The target was a Lar-family restriction alleviation protein from a Gammaproteobacteria bacterium: MSASHPHLEPCPFCGQPLTVSQRKFNPHARCQTKNCKGAQLPLLNLDIPEDIDRWNTRNGVLVVKPEASPE

The starting design was an 85-residue minibinder: SEFDEESESPAALTRLVKLLNRLVNRAHSYDEAVRAVRRVLRESKNRKFRRLLRKILRRVREVGKSEPTQEAVANVIDDVAEEEL

A model of the two together, with the target as the first chain:
């Protein structure tokens, strides 16, 4: 239970946390919710920071911005 | 020299496994994942690499009888790598 991993936004289709597999050569994550479209996505590489950033930007950022944010 | 061919290091095998992981993790299906592994086998000249890739393909074929998914292919690669490295 001391396994750690970077912050991962939940599945954008079902909202459930991703399931993390701490494999020695292939640490990865995926949606495992049965019948969820998110379970059909490619496995998320946990050892490639760019892939994590892309996942988190695409799925987990609430796009509603404060009124002060826009120029 | 023929002796240079025996210099394939655990580091080289690890790089091969990482390449396979990237190709398979991005696949959308069992078939796409298997095609990626076969392509790497076709392009590899190194006997030790080819032996590892053939072992992977044999196990993937067996697993595919009951679980034809891209993650099943990824798991086989990881299992074989953990046995050999």
């Amino acid at each position: 239970m001391s396994a750690s991993h970077p912050h991962l936004e939940p599945c954008p289709f079902c909202g459930q946390p991703l399931t993390v597999s701490q494999r020695k050569f292939n640490p990865h994550a995926r949606c495992q919710t049965k019948n969820c479209k998110g379970a059909q996505l490619p496995l998320l590489n946990l050892d490639i920071p760019e892939d994590i950033d892309r996942w988190n930007t695409r799925n987990g950022v609430l796009v509603v911005k404060p009124e002060a944010s826009p120029e | 020299s023929e002796f240079d061919e025996e210099s394939e290091s655990p580091a080289a095998l690890t790089r091969l496994v990482k390449l396979l992981n990237r190709l398979v993790n991005r696949a959308h299906s069992y078939d796409e994942a298997v095609r990626a592994v076969r392509r790497v086998l076709r392009e590899s000249k190194n006997r030790k690499f080819r032996r590892l890739l053939r072992k992977i393909l044999r196990r993937v074929r067996e697993v595919g009888k009951s679980e034809p998914t891209q993650e099943a292919v990824a798991n086989v690669i990881d299992d074989v790598a953990e046995e050999e490295l």

The site was mostly loops, with the target's Phe25, Pro42 and Leu43 offering nonpolar surface and its Arg23 and Arg30 offering positive charge. The binder met it chiefly with helices 1 and 4. Nothing here was measured; every structure and outcome is a computed prediction.

The first mutant, Asn21 to Glu with Glu71 to Asp, was predicted to leave recognition about unaltered. Glu21 touched the target's Phe25 as well as Asn26. The shorter Asp71 still bonded to the target's His28 and Arg30 but no longer reached Leu43. The starting sequence remained the working design.

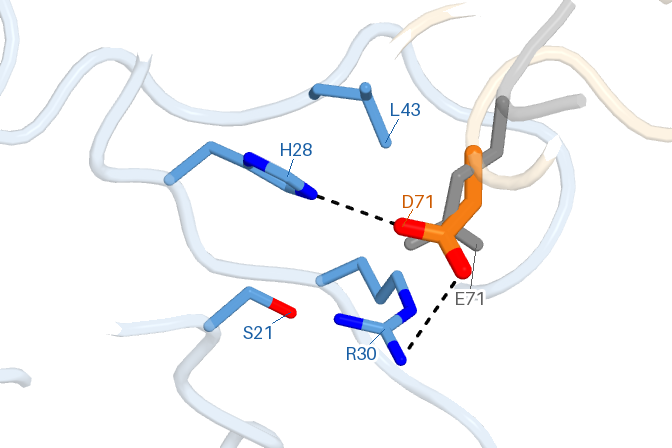
Glu71 to Asp is shown with the old side chain gray, the new one orange, and target His28, Arg30 and Leu43 blue. Throughout, dashed lines are the polar contacts of just the one model drawn; the text follows the consensus of the predictions, so the two can differ.

With Asn25 to Glu and Asp78 to Glu, predicted affinity worsened sharply. Asn25, on helix 1, had hydrogen-bonded to the target's Asn26 and Asn45 and paired backbones with Leu43, while Asp78 had rested against target Arg23. The mutant could not be placed reliably, so I could only suspect that a longer, charged residue fitted poorly at 25.

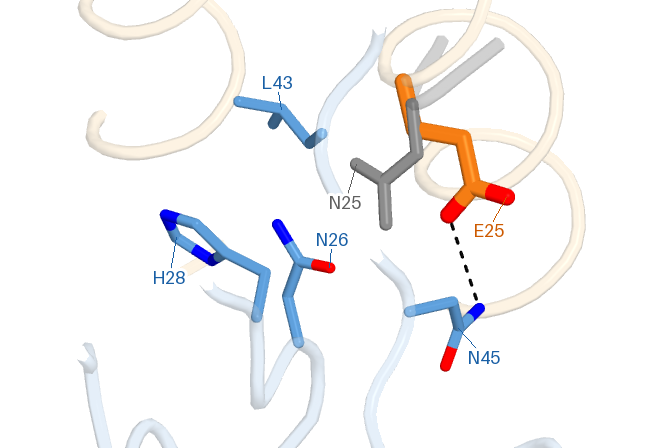
Asn25 to Glu is shown with target Asn26, Leu43 and Asn45.

Relative to the working design, Gln70 to Phe with Ala81 to Pro was expected to bind far worse. These helix 4 residues had lain against the target's Leu43 and Phe25, respectively. No dependable complex emerged. Proline may have distorted the helix, though the bulky phenylalanine could also have been responsible.

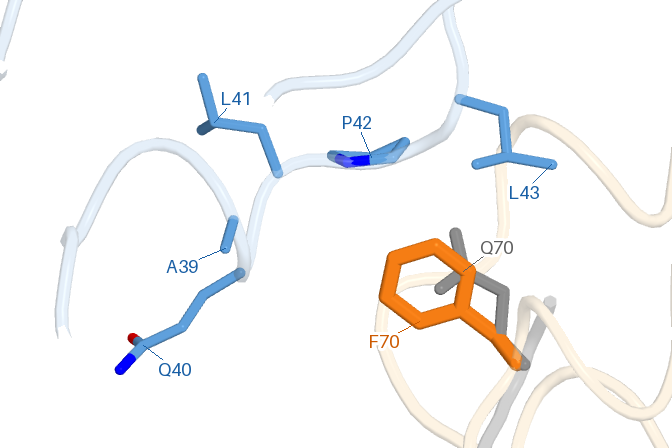
Gln70 to Phe is shown with target Leu41, Pro42 and Leu43.

For this binder, Lys18 to Ala with Asn25 to Gln greatly hindered modelled binding. Alanine could supply neither the lysine's salt bridge to target Asp47 nor its hydrogen bond to the backbone of target Phe25. Glutamine kept the amide at 25 but set it one carbon farther out, perhaps past its partners; the docking was too uncertain to tell.

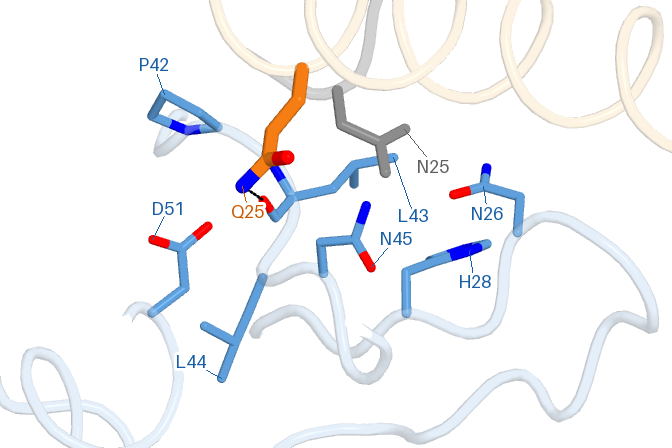
Asn25 to Gln is shown with target Asn26, Leu43 and Asn45.

When Glu67 to Ser and Asp78 to Ser were made, predicted recognition improved. Position 67, in a loop, had no lasting contact before or after, and Ser78 leaned on target Arg23 as the aspartate had. The contacts therefore did not explain the gain. Both serines entered the working design.

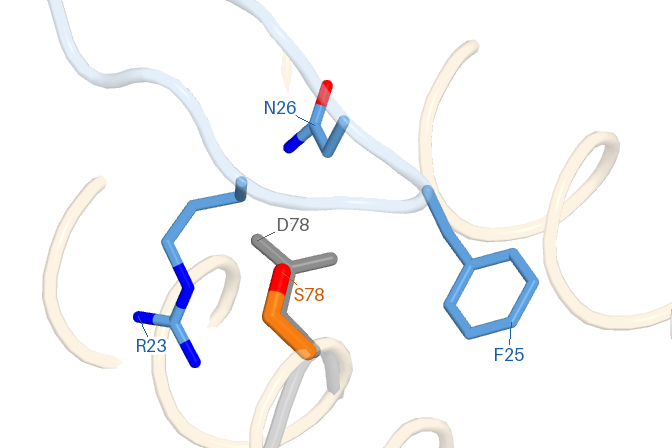
Asp78 to Ser is shown with target Arg23, Phe25 and Asn26.

Next came Asn21 to Leu with Gln70 to Asn, and computed affinity improved. Leu21 traded a hydrogen bond to the backbone of target Phe25 for packing against that residue, and still touched target Asn26. Asn70 lost the glutamine's bond to the backbone of target Leu41 and only grazed that loop. Leucine beside an aromatic ring seemed the likelier benefit, though neither edit was tested alone. Both were carried forward.

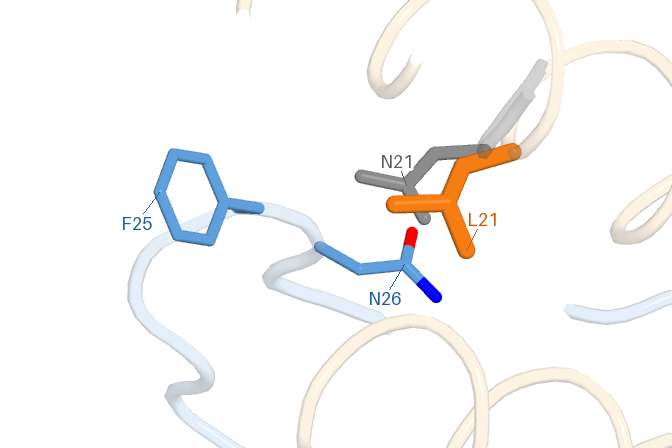
Asn21 to Leu is shown with target Phe25 and Asn26.

Against this new working design, Lys18 to Ser with Arg26 to Pro was predicted to bind far worse. Lys18 by now only brushed target Phe25, and serine made no stable contact. Binder position 26 skimmed target Pro42 either way, but the binder's Arg22 came off target Ile48. I suspected that proline, lacking a backbone NH, had disturbed helix 1 next to Asn25.

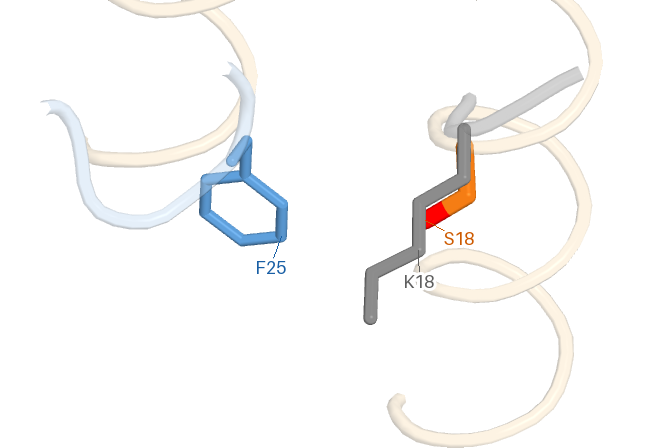
Lys18 to Ser is shown with target Phe25.

Thr14 to Ile with Leu21 to Asn hindered predicted binding severely. Ile14 lay against target Phe25 as threonine had, while Asn21 gave up packing on that residue and recovered the hydrogen bond to its backbone. This fitted a preference for nonpolar contact at 21, although the isoleucine might have carried its own cost.

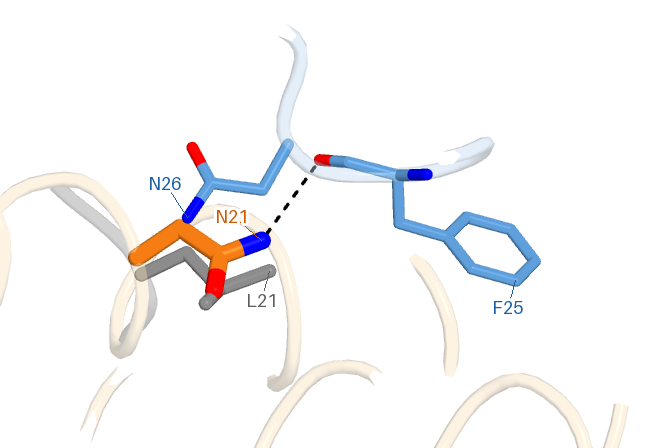
Leu21 to Asn is shown with target Phe25 and Asn26.

With Glu71 to Gln and Asn75 to Glu in place, recognition was expected to deteriorate. Glu71 had formed a salt bridge with the target's Arg30 and hydrogen bonds with its His28 and Gln32. Neutral glutamine kept the packing but hydrogen-bonded only to Arg30. Glu75 also lost the asparagine's hydrogen bond to target Arg23, so either edit could have contributed.

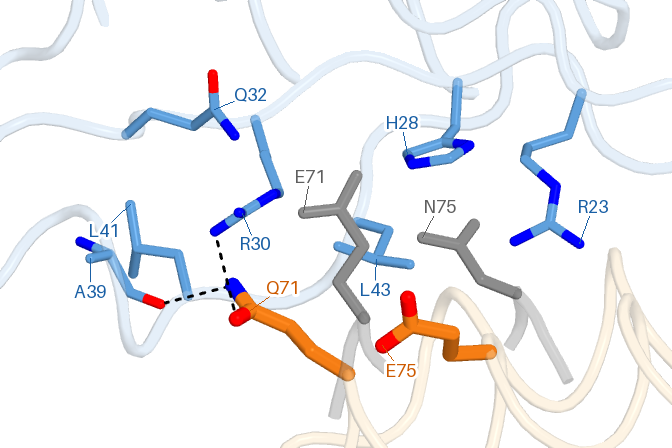
Glu71 to Gln and Asn75 to Glu are shown with target Arg23, His28, Arg30 and Gln32.

For Asp79 to Ser with Glu82 to Ile, modelled affinity fell steeply. Both acids had formed salt bridges with target Arg23, and both bridges vanished, along with the hydrogen bond from binder Asn75. Ile82 still touched target Phe25, and the binder's Val17 and Leu85 joined it, but that packing apparently could not replace the charge pairing.

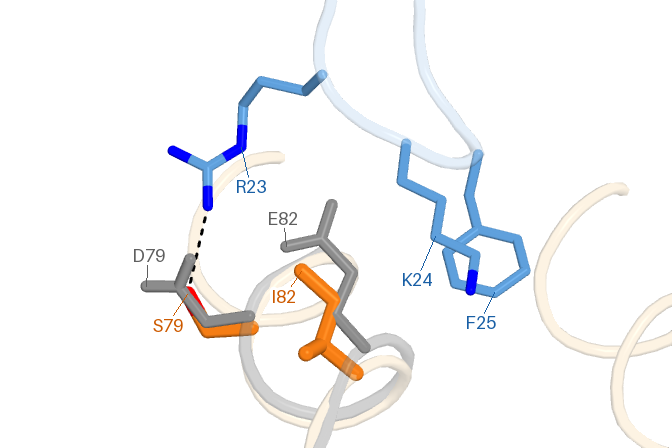
Asp79 to Ser and Glu82 to Ile are shown with target Arg23, Lys24 and Phe25.

Compared with the working design, Arg22 to Gln with Ala81 to Met was predicted to bind much worse. Arg22 had paired with the target's Asp47 and lain along its Ile48; glutamine did neither. Met81 stayed on target Phe25, but the binder's Thr14 and Leu21 lost touch with it, as though the larger side chain had crowded them out.

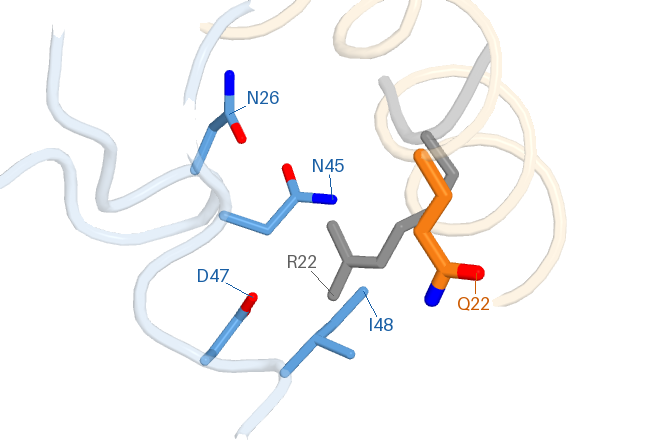
Arg22 to Gln is shown with target Asp47 and Ile48.

Asn70 to Asp with Glu82 to Leu strongly hindered computed binding. Asp70 formed a salt bridge with target Arg30, but binder Glu71 lost its own, so the arginine merely changed partners. Leu82 touched the target's Lys24 but gave up Phe25 and the bridge to Arg23, again suggesting that a hydrophobe was a poor substitute for this glutamate.

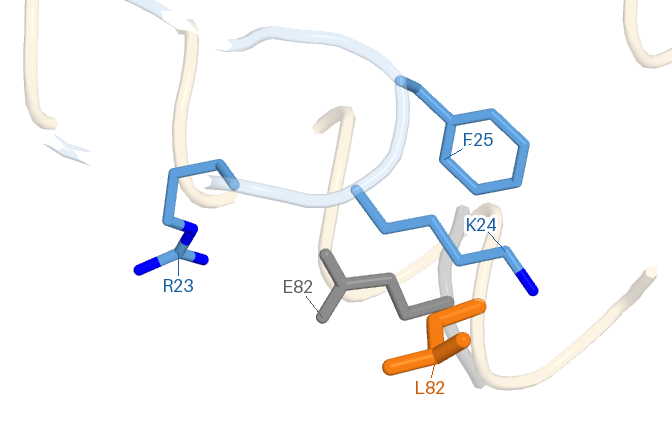
Glu82 to Leu is shown with target Arg23, Lys24 and Phe25.

Once Glu71 to Asp and Asp79 to Tyr were made, predicted recognition deteriorated badly. There was no trustworthy complex to inspect. Asp71 had been tolerated earlier, albeit in another background, so my suspicion fell on Tyr79, which put a large neutral ring where a carboxylate had paired with target Arg23.

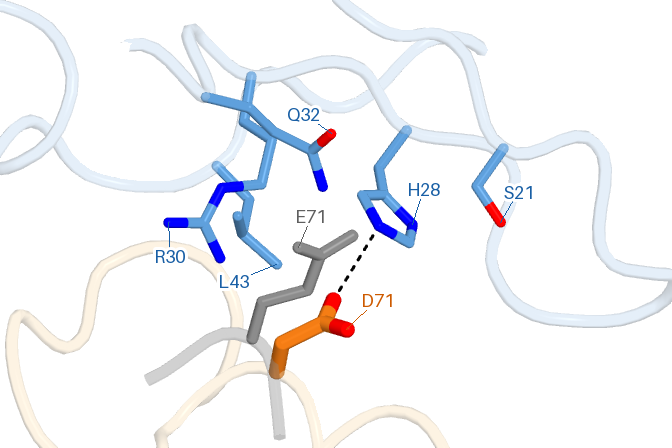
Glu71 to Asp is shown with target His28, Arg30 and Gln32.

Lys18 to Met with Arg26 to Glu followed, and predicted affinity was far worse. Met18 made fuller contact with target Phe25, and Glu26 stayed at the fringe of target Pro42, so the contacts offered no explanation. The pair did make helix 1 less positive, which might have mattered near target Asp47.

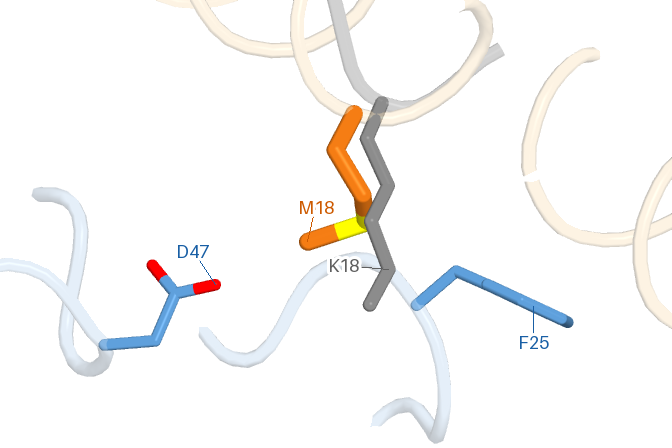
Lys18 to Met is shown with target Phe25 and Asp47.

Relative to the working design, Asn70 to Val with Asn75 to Glu was expected to bind far worse. Val70 scarcely reached target Leu43. Glu75 this time formed a salt bridge with target Arg23, but binder Glu71 lost its hydrogen bond to target His28. Both mutants carrying Glu75 had now fared worse, hinting that another acid was unwelcome near the binder's Glu71 and Asp79.

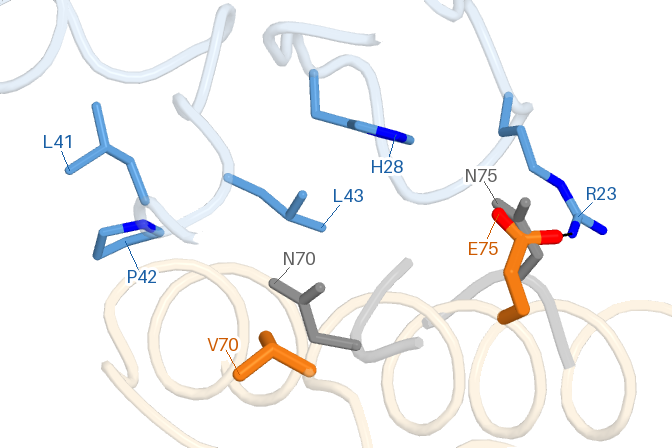
Asn70 to Val and Asn75 to Glu are shown with target Arg23, His28 and Leu43.

In the binder, His28 to Arg with Ser78 to Asn was roughly neutral for predicted binding. Arg28 sat on target Pro42 as histidine had. Asn78 packed against the target's Arg23 and Phe25 and hydrogen-bonded to the latter's backbone, but binder Glu82 lost its bridge to that arginine. The effects may have cancelled, and the working design stayed as it was.

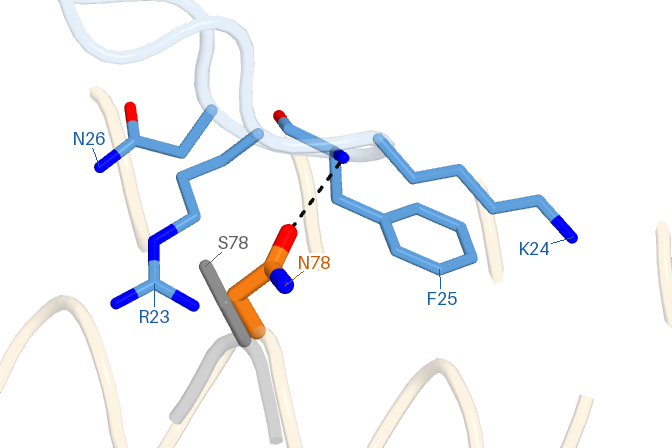
Ser78 to Asn is shown with target Arg23, Lys24, Phe25 and Asn26.

The best design overall, predicted to bind far better than the start, carried Asn21 to Leu, Glu67 to Ser, Gln70 to Asn and Asp78 to Ser: SEFDEESESPAALTRLVKLLLRLVNRAHSYDEAVRAVRRVLRESKNRKFRRLLRKILRRVREVGKSSPTNEAVANVISDVAEEEL

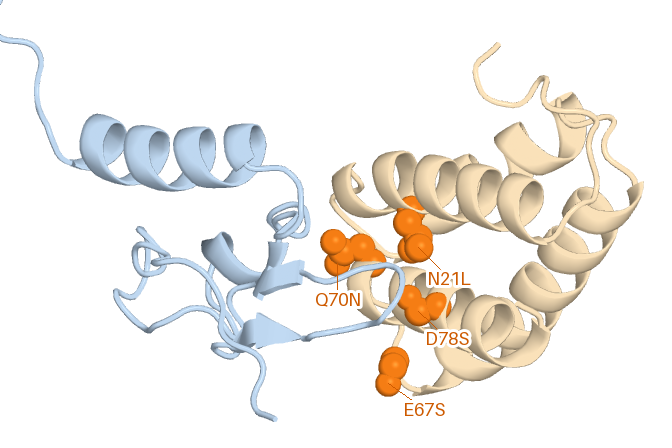
The whole final complex is shown with the target pale blue, the binder pale orange and the changed side chains as orange spheres.

Because the edits came in pairs, each position's preference remained an inference. The predictions favored a snug, largely nonpolar cradle for target Phe25, built from the binder's Thr14, Leu21 and a small Ala81. On helix 1 they also favored the short amide of Asn25 for the target's Asn26 and Asn45, and a long, positive Arg22 for its Asp47 and Ile48. Either histidine or arginine at binder position 28 could cover target Pro42.

On helix 4, the predictions favored an acid at 71 for the target's His28 and Arg30, and acids at 79 and 82 with a neutral Asn75 for its Arg23. Small, uncharged polar residues served at binder positions 70 and 78. The predictions disfavored proline in either contact helix, longer side chains at 25, hydrophobes at 82, and loss of positive charge from helix 1, and they did not reward new salt bridges that came at the expense of Glu71's existing bonds.